Q: What surface of the target does the binder cover?

A: A mostly helical, hydrophobic patch on the bacterial DNA-invertase Hin, rich in leucine and methionine. Two binder helices lie against it. Every structure and binding effect described here is a computed prediction, not a measurement.

Q: Here is the target sequence: MRIGYARVSTQEQETRAQLDALSKAGVELIHEEKRSGAILRRPVLDKLLRNLKRGDTLVVYKLDRIARSLKHLLSIIERLQDRGADFESLTEHIDTNTPAGRLMLQMLGAFA

And here is the starting binder, a 71-residue miniprotein: SLIEQIVMRAEQYAELGRRIIAARKRLKEAKEAGDKEEAKKLEAEVDRLQGKLLAVAVKFVGLLQEYERQQ

In silico complex, binder last:
């Protein structure tokens, strides 16, 4: 299942562009998290990561929607891999379902 | 040429990797010395370098995929 995660804000154009891109990417369900407040608390994302199943792909518009650093990104991807799930970023064109995406993760992990 | 671009991006990746390792070593030393201002600067530098590393890795892998299509 392709499951989207979006961080939404009061900036309507940014929110619309993000949601439109996720819809065009064939995402079946989008989980939205409000950007304001405690920037480190992401209860929607945390629940989503706990509930992902084997064969699911988490799709985000851009990496900065889910991770504040490369180390944080790699930790999220590790959690996904423990679940048998994959990850896709539409803007950066990262897709762990592909050999190229897996290579990119190895390259990024070498210097995280 | 496509090969030249691939080589250039691989070199950029390696250079950024060396800079990140050096910055992280200095960051560890600054934290152990209690130098909060130096540690803050080095944390920002590591973050900046990792952003560049991501951009280079994305470009490099894209070039490899293009090369595979031409084979």
């Amino acid at each position: 299942m392709r499951i989207g995660y979006a961080r939404v804000s009061t900036q309507e154009q940014e929110t619309r562009a993000q949601l439109d891109a996720l819809s065009k990417a064939g995402v079946e369900l989008i989980h939205e998290e409000k950007r304001s407040g405690a920037i480190l608390r992401r209860p929607v994302l945390d629940k989503l990561l706990r509930n992902l199943k084997r064969g699911d792909t988490l799709v985000v518009y851009k990496l900065d929607r889910i991770a504040r650093s490369l180390k944080h990104l790699l930790s999220i991807i590790e959690r996904l891999q423990d679940r048998g799930a994959d990850f896709e970023s539409l803007t950066e064109h990262i897709d762990t379902n592909t050999p190229a995406g897996r290579l990119m993760l190895q390259m990024l992990g070498a210097f995280a | 040429s496509l090969i030249e671009q691939i080589v250039m991006r691989a070199e950029q990746y390696a250079e950024l990797g060396r800079r990140i390792i050096a910055a992280r070593k200095r960051l560890k030393e600054a934290k152990e010395a209690g130098d909060k201002e130096e540690a803050k600067k080095l944390e920002a530098e590591v973050d900046r370098l990792q952003g560049k590393l991501l951009a280079v890795a994305v470009k490099f892998v894209g070039l490899l995929q293009e090369y595979e299509r031409q084979q």

Give me a call on F60V in the binder: keep, cut, or indifferent?

A: Cut; predicted binding worsens sharply. Phe60, on the binder's second helix, rests against the target's Met107. With valine, no reliable complex emerges, perhaps because its short side chain cannot cover the methionine as a ring does.

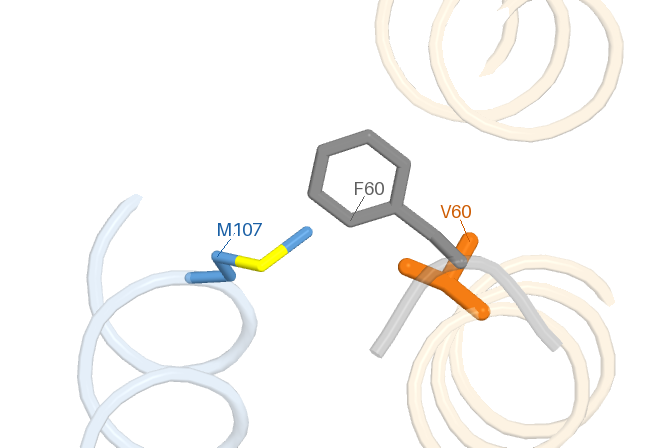
F60V beside Met107, with the old side chain gray, the new one orange and target residues blue. In every panel, a dashed line is a polar contact in that particular model; the text follows the consensus of the predictions, so the two can differ.

Q: In the model, does F60Y+E68A tighten or loosen the complex?

A: It tightens the modelled complex and becomes the parent sequence, the base for further substitutions. Tyr60 keeps a ring on Met107, while binder position 68 has no lasting target contact either way. The binder's Leu53 slips off the target's Leu108. These contacts do not explain the gain.

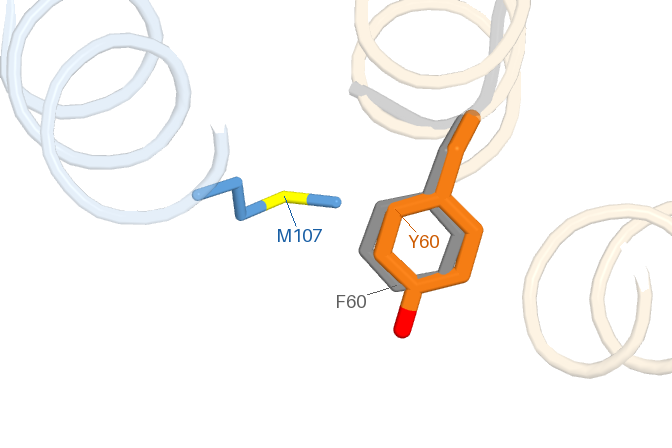
F60Y beside the target's Met107.

Q: Would I20W+L54R tighten or loosen the grip on the target?

A: Loosen it greatly, the model predicts, leaving no dependable pose. Ile20, on the first helix, touches the target's Phe111, and Leu54, on the second, meets its Leu63 and Leu108. Tryptophan may crowd the first site, or arginine may bury a charge in the second.

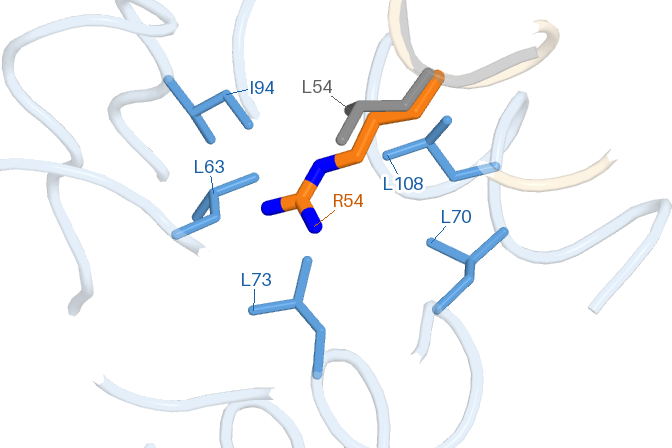
L54R, overlaid on the parent pose, with the target's Leu63, Leu70 and Leu108.

Q: Is the Y60W variant a poorer binder than the parent sequence?

A: Yes, a far poorer one by prediction, with no settled placement. Aromatic character alone is evidently not enough beside the target's Met107: phenylalanine and tyrosine fit, but the larger indole probably does not.

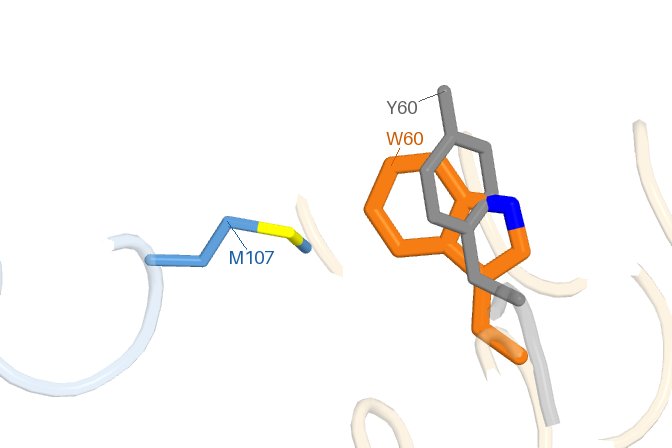
Y60W beside the target's Met107.

Q: Keep, cut, or indifferent on I20V+R24K+Y60I?

A: Cut; computed binding falls steeply and the pose is uncertain. Valine shortens the side chain facing the target's Phe111, lysine replaces the arginine that hydrogen-bonds to its Ala112 backbone, and isoleucine removes the ring from Met107. The last echoes F60V, but any could contribute.

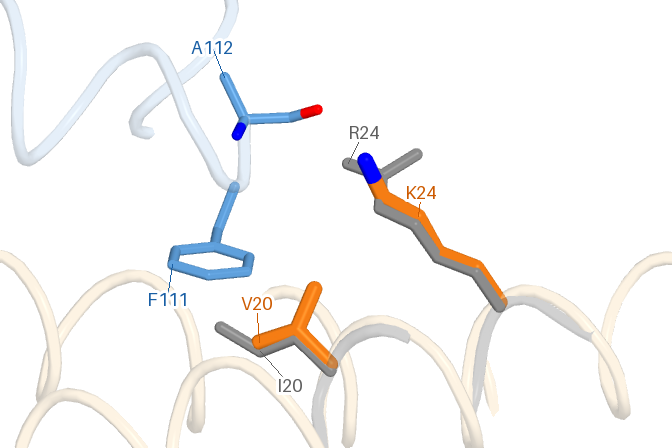
R24K and I20V, overlaid on the parent pose, with the target's Phe111 and Ala112.

Q: Does A57V tighten or loosen the modelled complex?

A: It tightens the modelled complex and is carried forward. Ala57, on the second helix, only grazes the target's Met104, Met107 and Leu108. Valine sits firmly against them, apparently filling spare hydrophobic space. The binder's Leu53 also regains Leu108, and its Arg24 settles against Ala112.

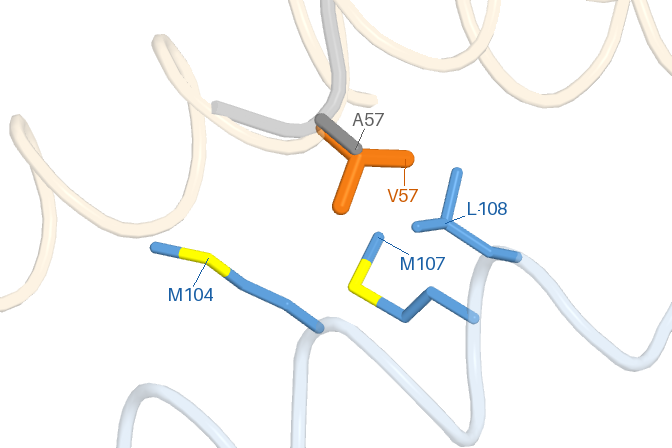
A57V among the target's Met104, Met107 and Leu108.

Q: Would R24H+Y60W+Q65L tighten or loosen the grip?

A: The predicted grip loosens badly, and no convincing complex forms. In the parent sequence, these positions meet the target's Ala112, Met107 and Ala100, respectively. Y60W is already damaging alone, so this says little about the other two substitutions.

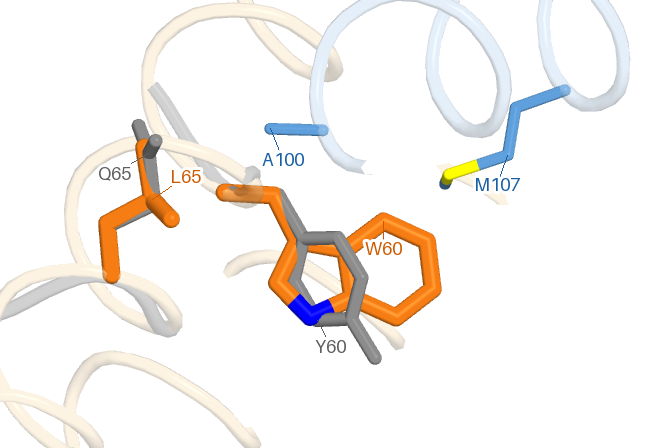
Q65L and Y60W, overlaid on the parent pose, with the target's Ala100 and Met107.

Q: Is V7P+R24Q a poorer binder than the parent sequence?

A: No, it is a better predicted binder, and both substitutions stay. Gln24 preserves the hydrogen bond to the target's Ala112 backbone without arginine's charge or packing. Position 7, early in the first helix, makes no regular target contact as valine or proline. Proline usually strains a helix, and the reason for the gain is unclear.

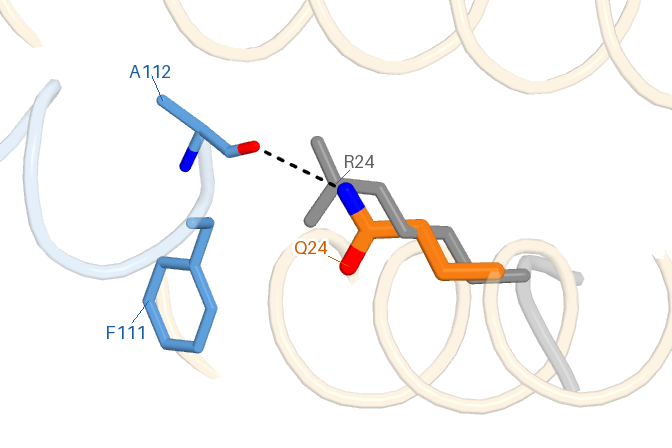
R24Q near the target's Phe111 and Ala112.

Q: Your call on Y13I+V61I: keep, cut, or indifferent?

A: Cut; predicted binding is much weaker. Tyr13, on the first helix, lies against the target's Met107 and Phe111 and hydrogen-bonds to the Met107 backbone. Isoleucine retains only the Met107 packing. On the second helix, Ile61 keeps valine's contacts with Leu103 and Met104 but loses Ala100. Either loss may matter.

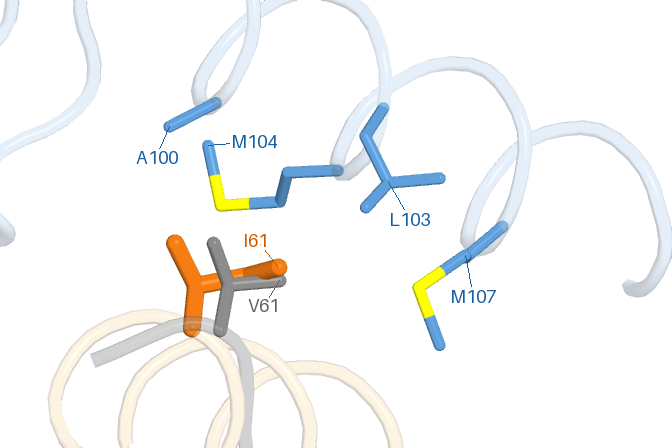
V61I with the target's Ala100, Leu103, Met104 and Met107.

Q: In the model, does Y13F+I20Q+Q50K tighten or loosen the complex?

A: It loosens the modelled complex drastically, leaving the pose unresolved. Phe13 lacks the hydroxyl for bonding to Met107, and Gln20 puts a polar group by Phe111. Lysine replaces the second helix's Gln50, which touches the target's Leu70 and hydrogen-bonds to its Phe111 backbone. Their effects cannot be separated.

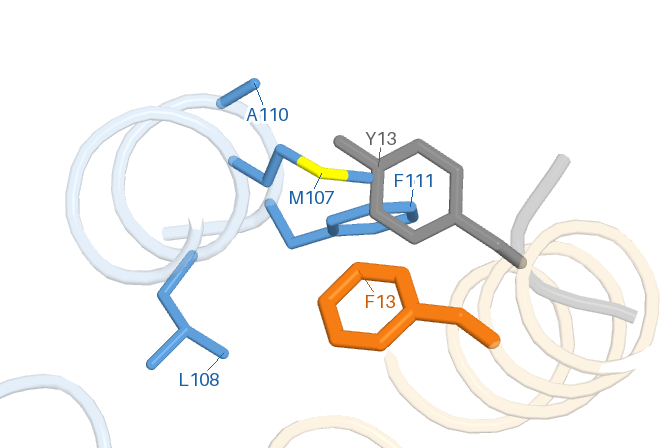
Y13F with the target's Met107, Ala110 and Phe111.

Q: Would L54F+Y60L+V61S tighten or loosen the grip?

A: Loosen it considerably, by prediction. Phe54 keeps leucine's contacts and adds the target's Glu92 and Ile94, but Leu60 scarcely reaches Met107, and Ser61 holds only Met104. The binder's Leu53 loses Leu108, its Gln65 loses Ala100, and its Val58 shifts from Ile94 to Glu92. Thinner coverage of the methionine-bearing helix plausibly outweighs the additions.

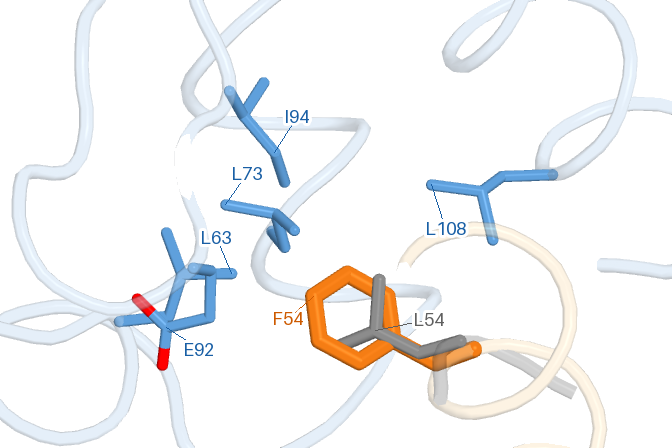
L54F with the target's Leu63, Glu92, Ile94 and Leu108.

Q: Is Q65H a poorer binder than the parent sequence?

A: Yes, a poorer one in the model. Gln65, late in the second helix, leans on the target's Ala100, whereas histidine finds no stable contact. The stiffer ring may be less able to reach this edge of the patch.

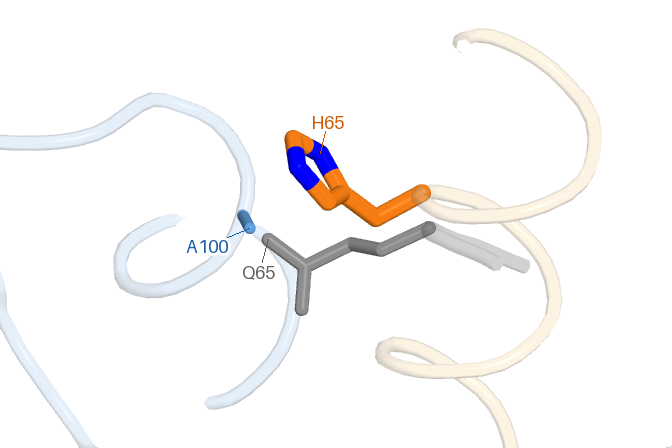
Q65H near the target's Ala100.

Q: Keep, cut, or indifferent on I21F+L53A+L64F?

A: Cut; computed binding drops heavily, with no trustworthy pose. The binder's Ile21 and Leu53 both meet the target's Phe111, and Leu53 also covers Leu108. Alanine could leave a hollow there, while rings might crowd position 21 or position 64, where leucine just brushes Leu103.

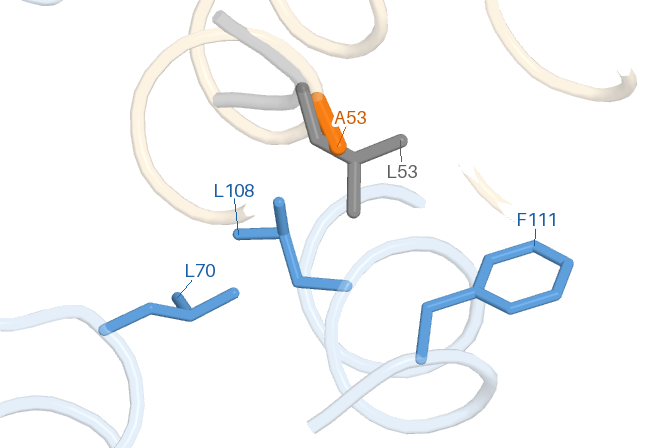
L53A, overlaid on the parent pose, with the target's Leu70, Leu108 and Phe111.

Q: Does A10F+V58I+V61F tighten or loosen the modelled complex?

A: It tightens the modelled complex and becomes the parent sequence. Phe10 reaches the target's Met107 from the first helix, where alanine has no steady contact. Phe61 keeps Ala100, Leu103 and Met104 and adds Met107, while Ile58 trades Ile94 for Glu92. The binder's Val57 lets go of Met107, and its Gln65 of Ala100. Rings pack well against polarizable methionine sulfur, a plausible source of the gain, though no substitution is isolated.

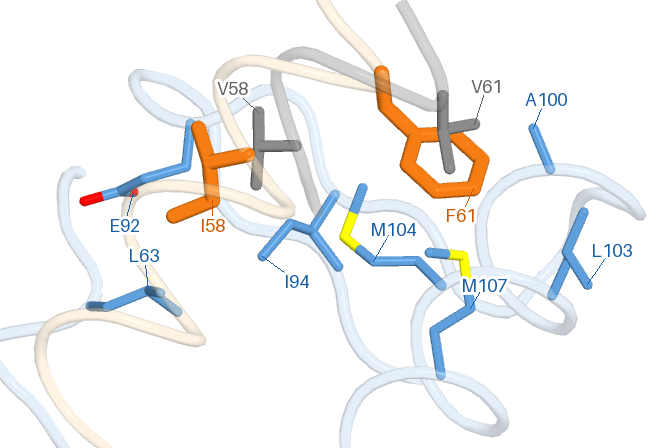
V61F and V58I with target residues including Glu92, Ile94, Met104 and Met107.

Q: Would Y13G+Y60A tighten or loosen the grip?

A: Loosen it severely, the model suggests, with no clear pose. Two rings vanish from around the target's Met107, along with the hydroxyl that bonds to its backbone. Glycine may also destabilize the first helix.

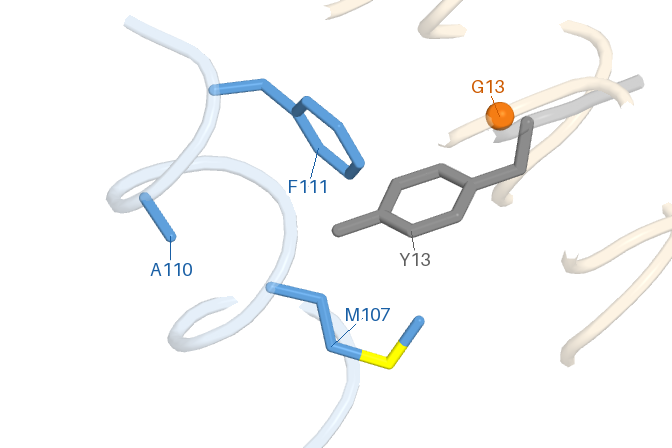
Y13G with the target's Met107, Ala110 and Phe111.

Q: Is V57A+F61I a poorer binder than the parent sequence?

A: Yes, far poorer by prediction, and its placement is unreliable. Val57 covers the target's Met104 and Leu108, and Phe61 spans Ala100 to Met107. Shrinking both probably leaves the center underpacked, consistent with the earlier gain from A57V.

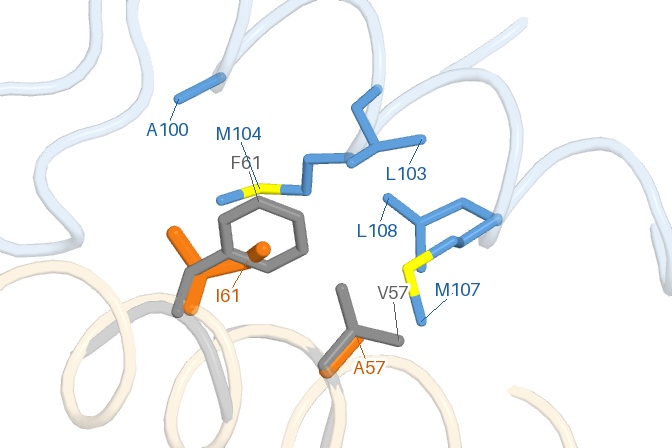
F61I and V57A, overlaid on the parent pose, with the target's Leu103, Met104, Met107 and Leu108.

Q: Your call on G17Q+Q24E+Q50D: keep, cut, or indifferent?

A: Cut; predicted binding worsens greatly and no firm pose remains. The binder's Gly17 and, by now, Gln24 only skim the target's Phe111 region. Glutamine may not fit at 17, Glu24 adds negative charge, and Asp50 lacks the amide that can donate a hydrogen bond to the Phe111 backbone.

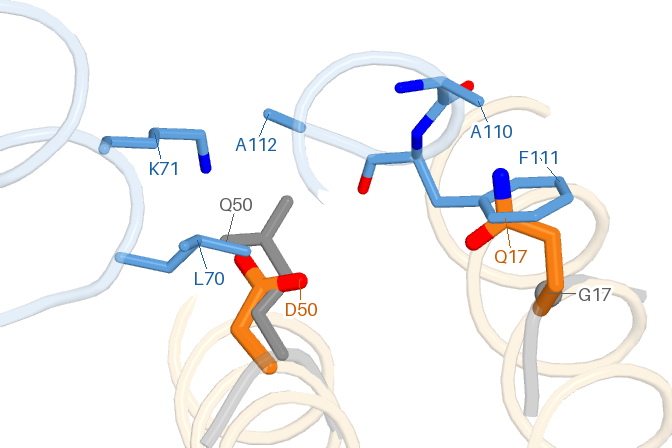
Q50D and G17Q, overlaid on the parent pose, with the target's Leu70, Phe111 and Ala112.

Q: In the model, does Y13E tighten or loosen the complex?

A: It loosens the modelled complex so much that no credible pose survives. Glutamate puts a charge by the target's nonpolar Met107 and Phe111 and cannot normally donate a hydrogen bond. This lone substitution suggests that tyrosine's ring, hydroxyl or both matter.

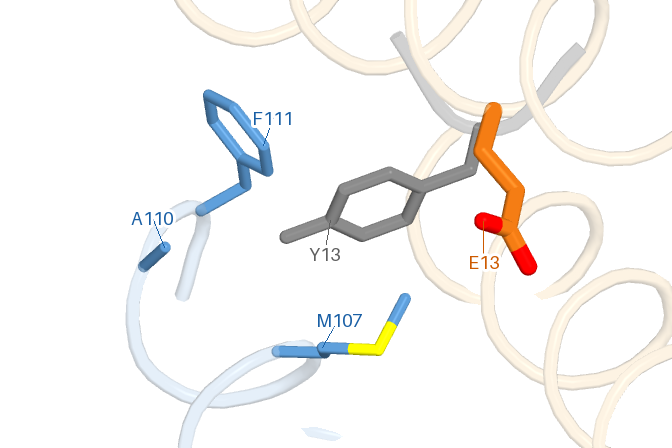
Y13E, overlaid on the parent pose, with the target's Met107, Ala110 and Phe111.

Q: Would Q50R+L53D+V57I tighten or loosen the grip?

A: Loosen it markedly, by prediction, with the pose in doubt. Asp53 brings charge to the target's Leu108 and Phe111, a likely penalty. Arg50 could also disturb the bond to the Phe111 backbone, and Ile57 may overfill the space by Met104.

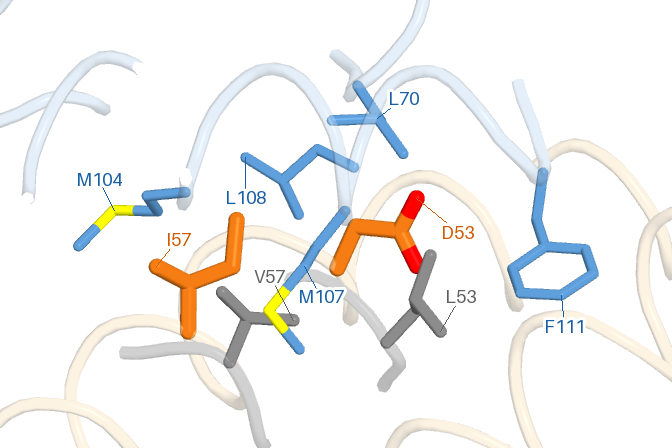
L53D and V57I, overlaid on the parent pose, with the target's Met104, Leu108 and Phe111.

Q: Which design comes out best overall?

A: The one carrying V7P+A10F+R24Q+A57V+V58I+F60Y+V61F+E68A. It has a confidently modelled interface and is predicted to bind far better than the start.

Its sequence is: SLIEQIPMRFEQYAELGRRIIAAQKRLKEAKEAGDKEEAKKLEAEVDRLQGKLLAVVIKYFGLLQEYARQQ

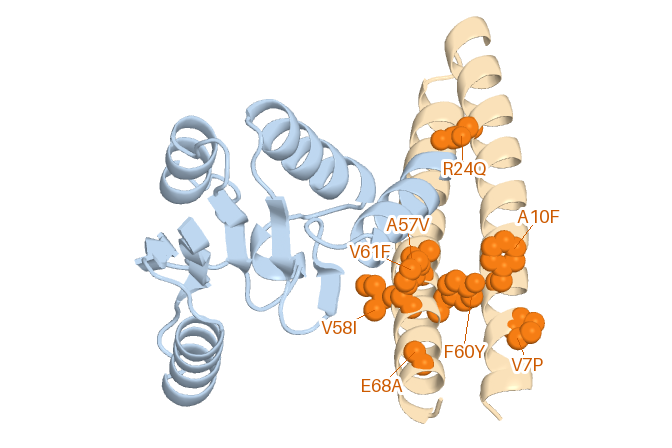
The final complex, with the target pale blue, the binder pale orange and side chains that differ from the start as orange spheres.

Q: What does this target want from a binder?

A: The predictions favor aromatic rings around the target's Met107, supplied by the binder's Phe10, Tyr13, Tyr60 and Phe61. Single substitutions best support tyrosine at 13, tyrosine or phenylalanine at 60, and valine over alanine at 57, against Met104 and Leu108. The favored designs also keep Ile20, Ile21 and Leu53 on the target's Phe111, Leu54 among its leucines, and backbone hydrogen bonds from Tyr13 and Gln50, though most of this evidence comes from combined substitutions.

The predictions disfavor tryptophan or small side chains at 60, histidine at 65, and variants that thin the central packing or put charge against the hydrophobic patch.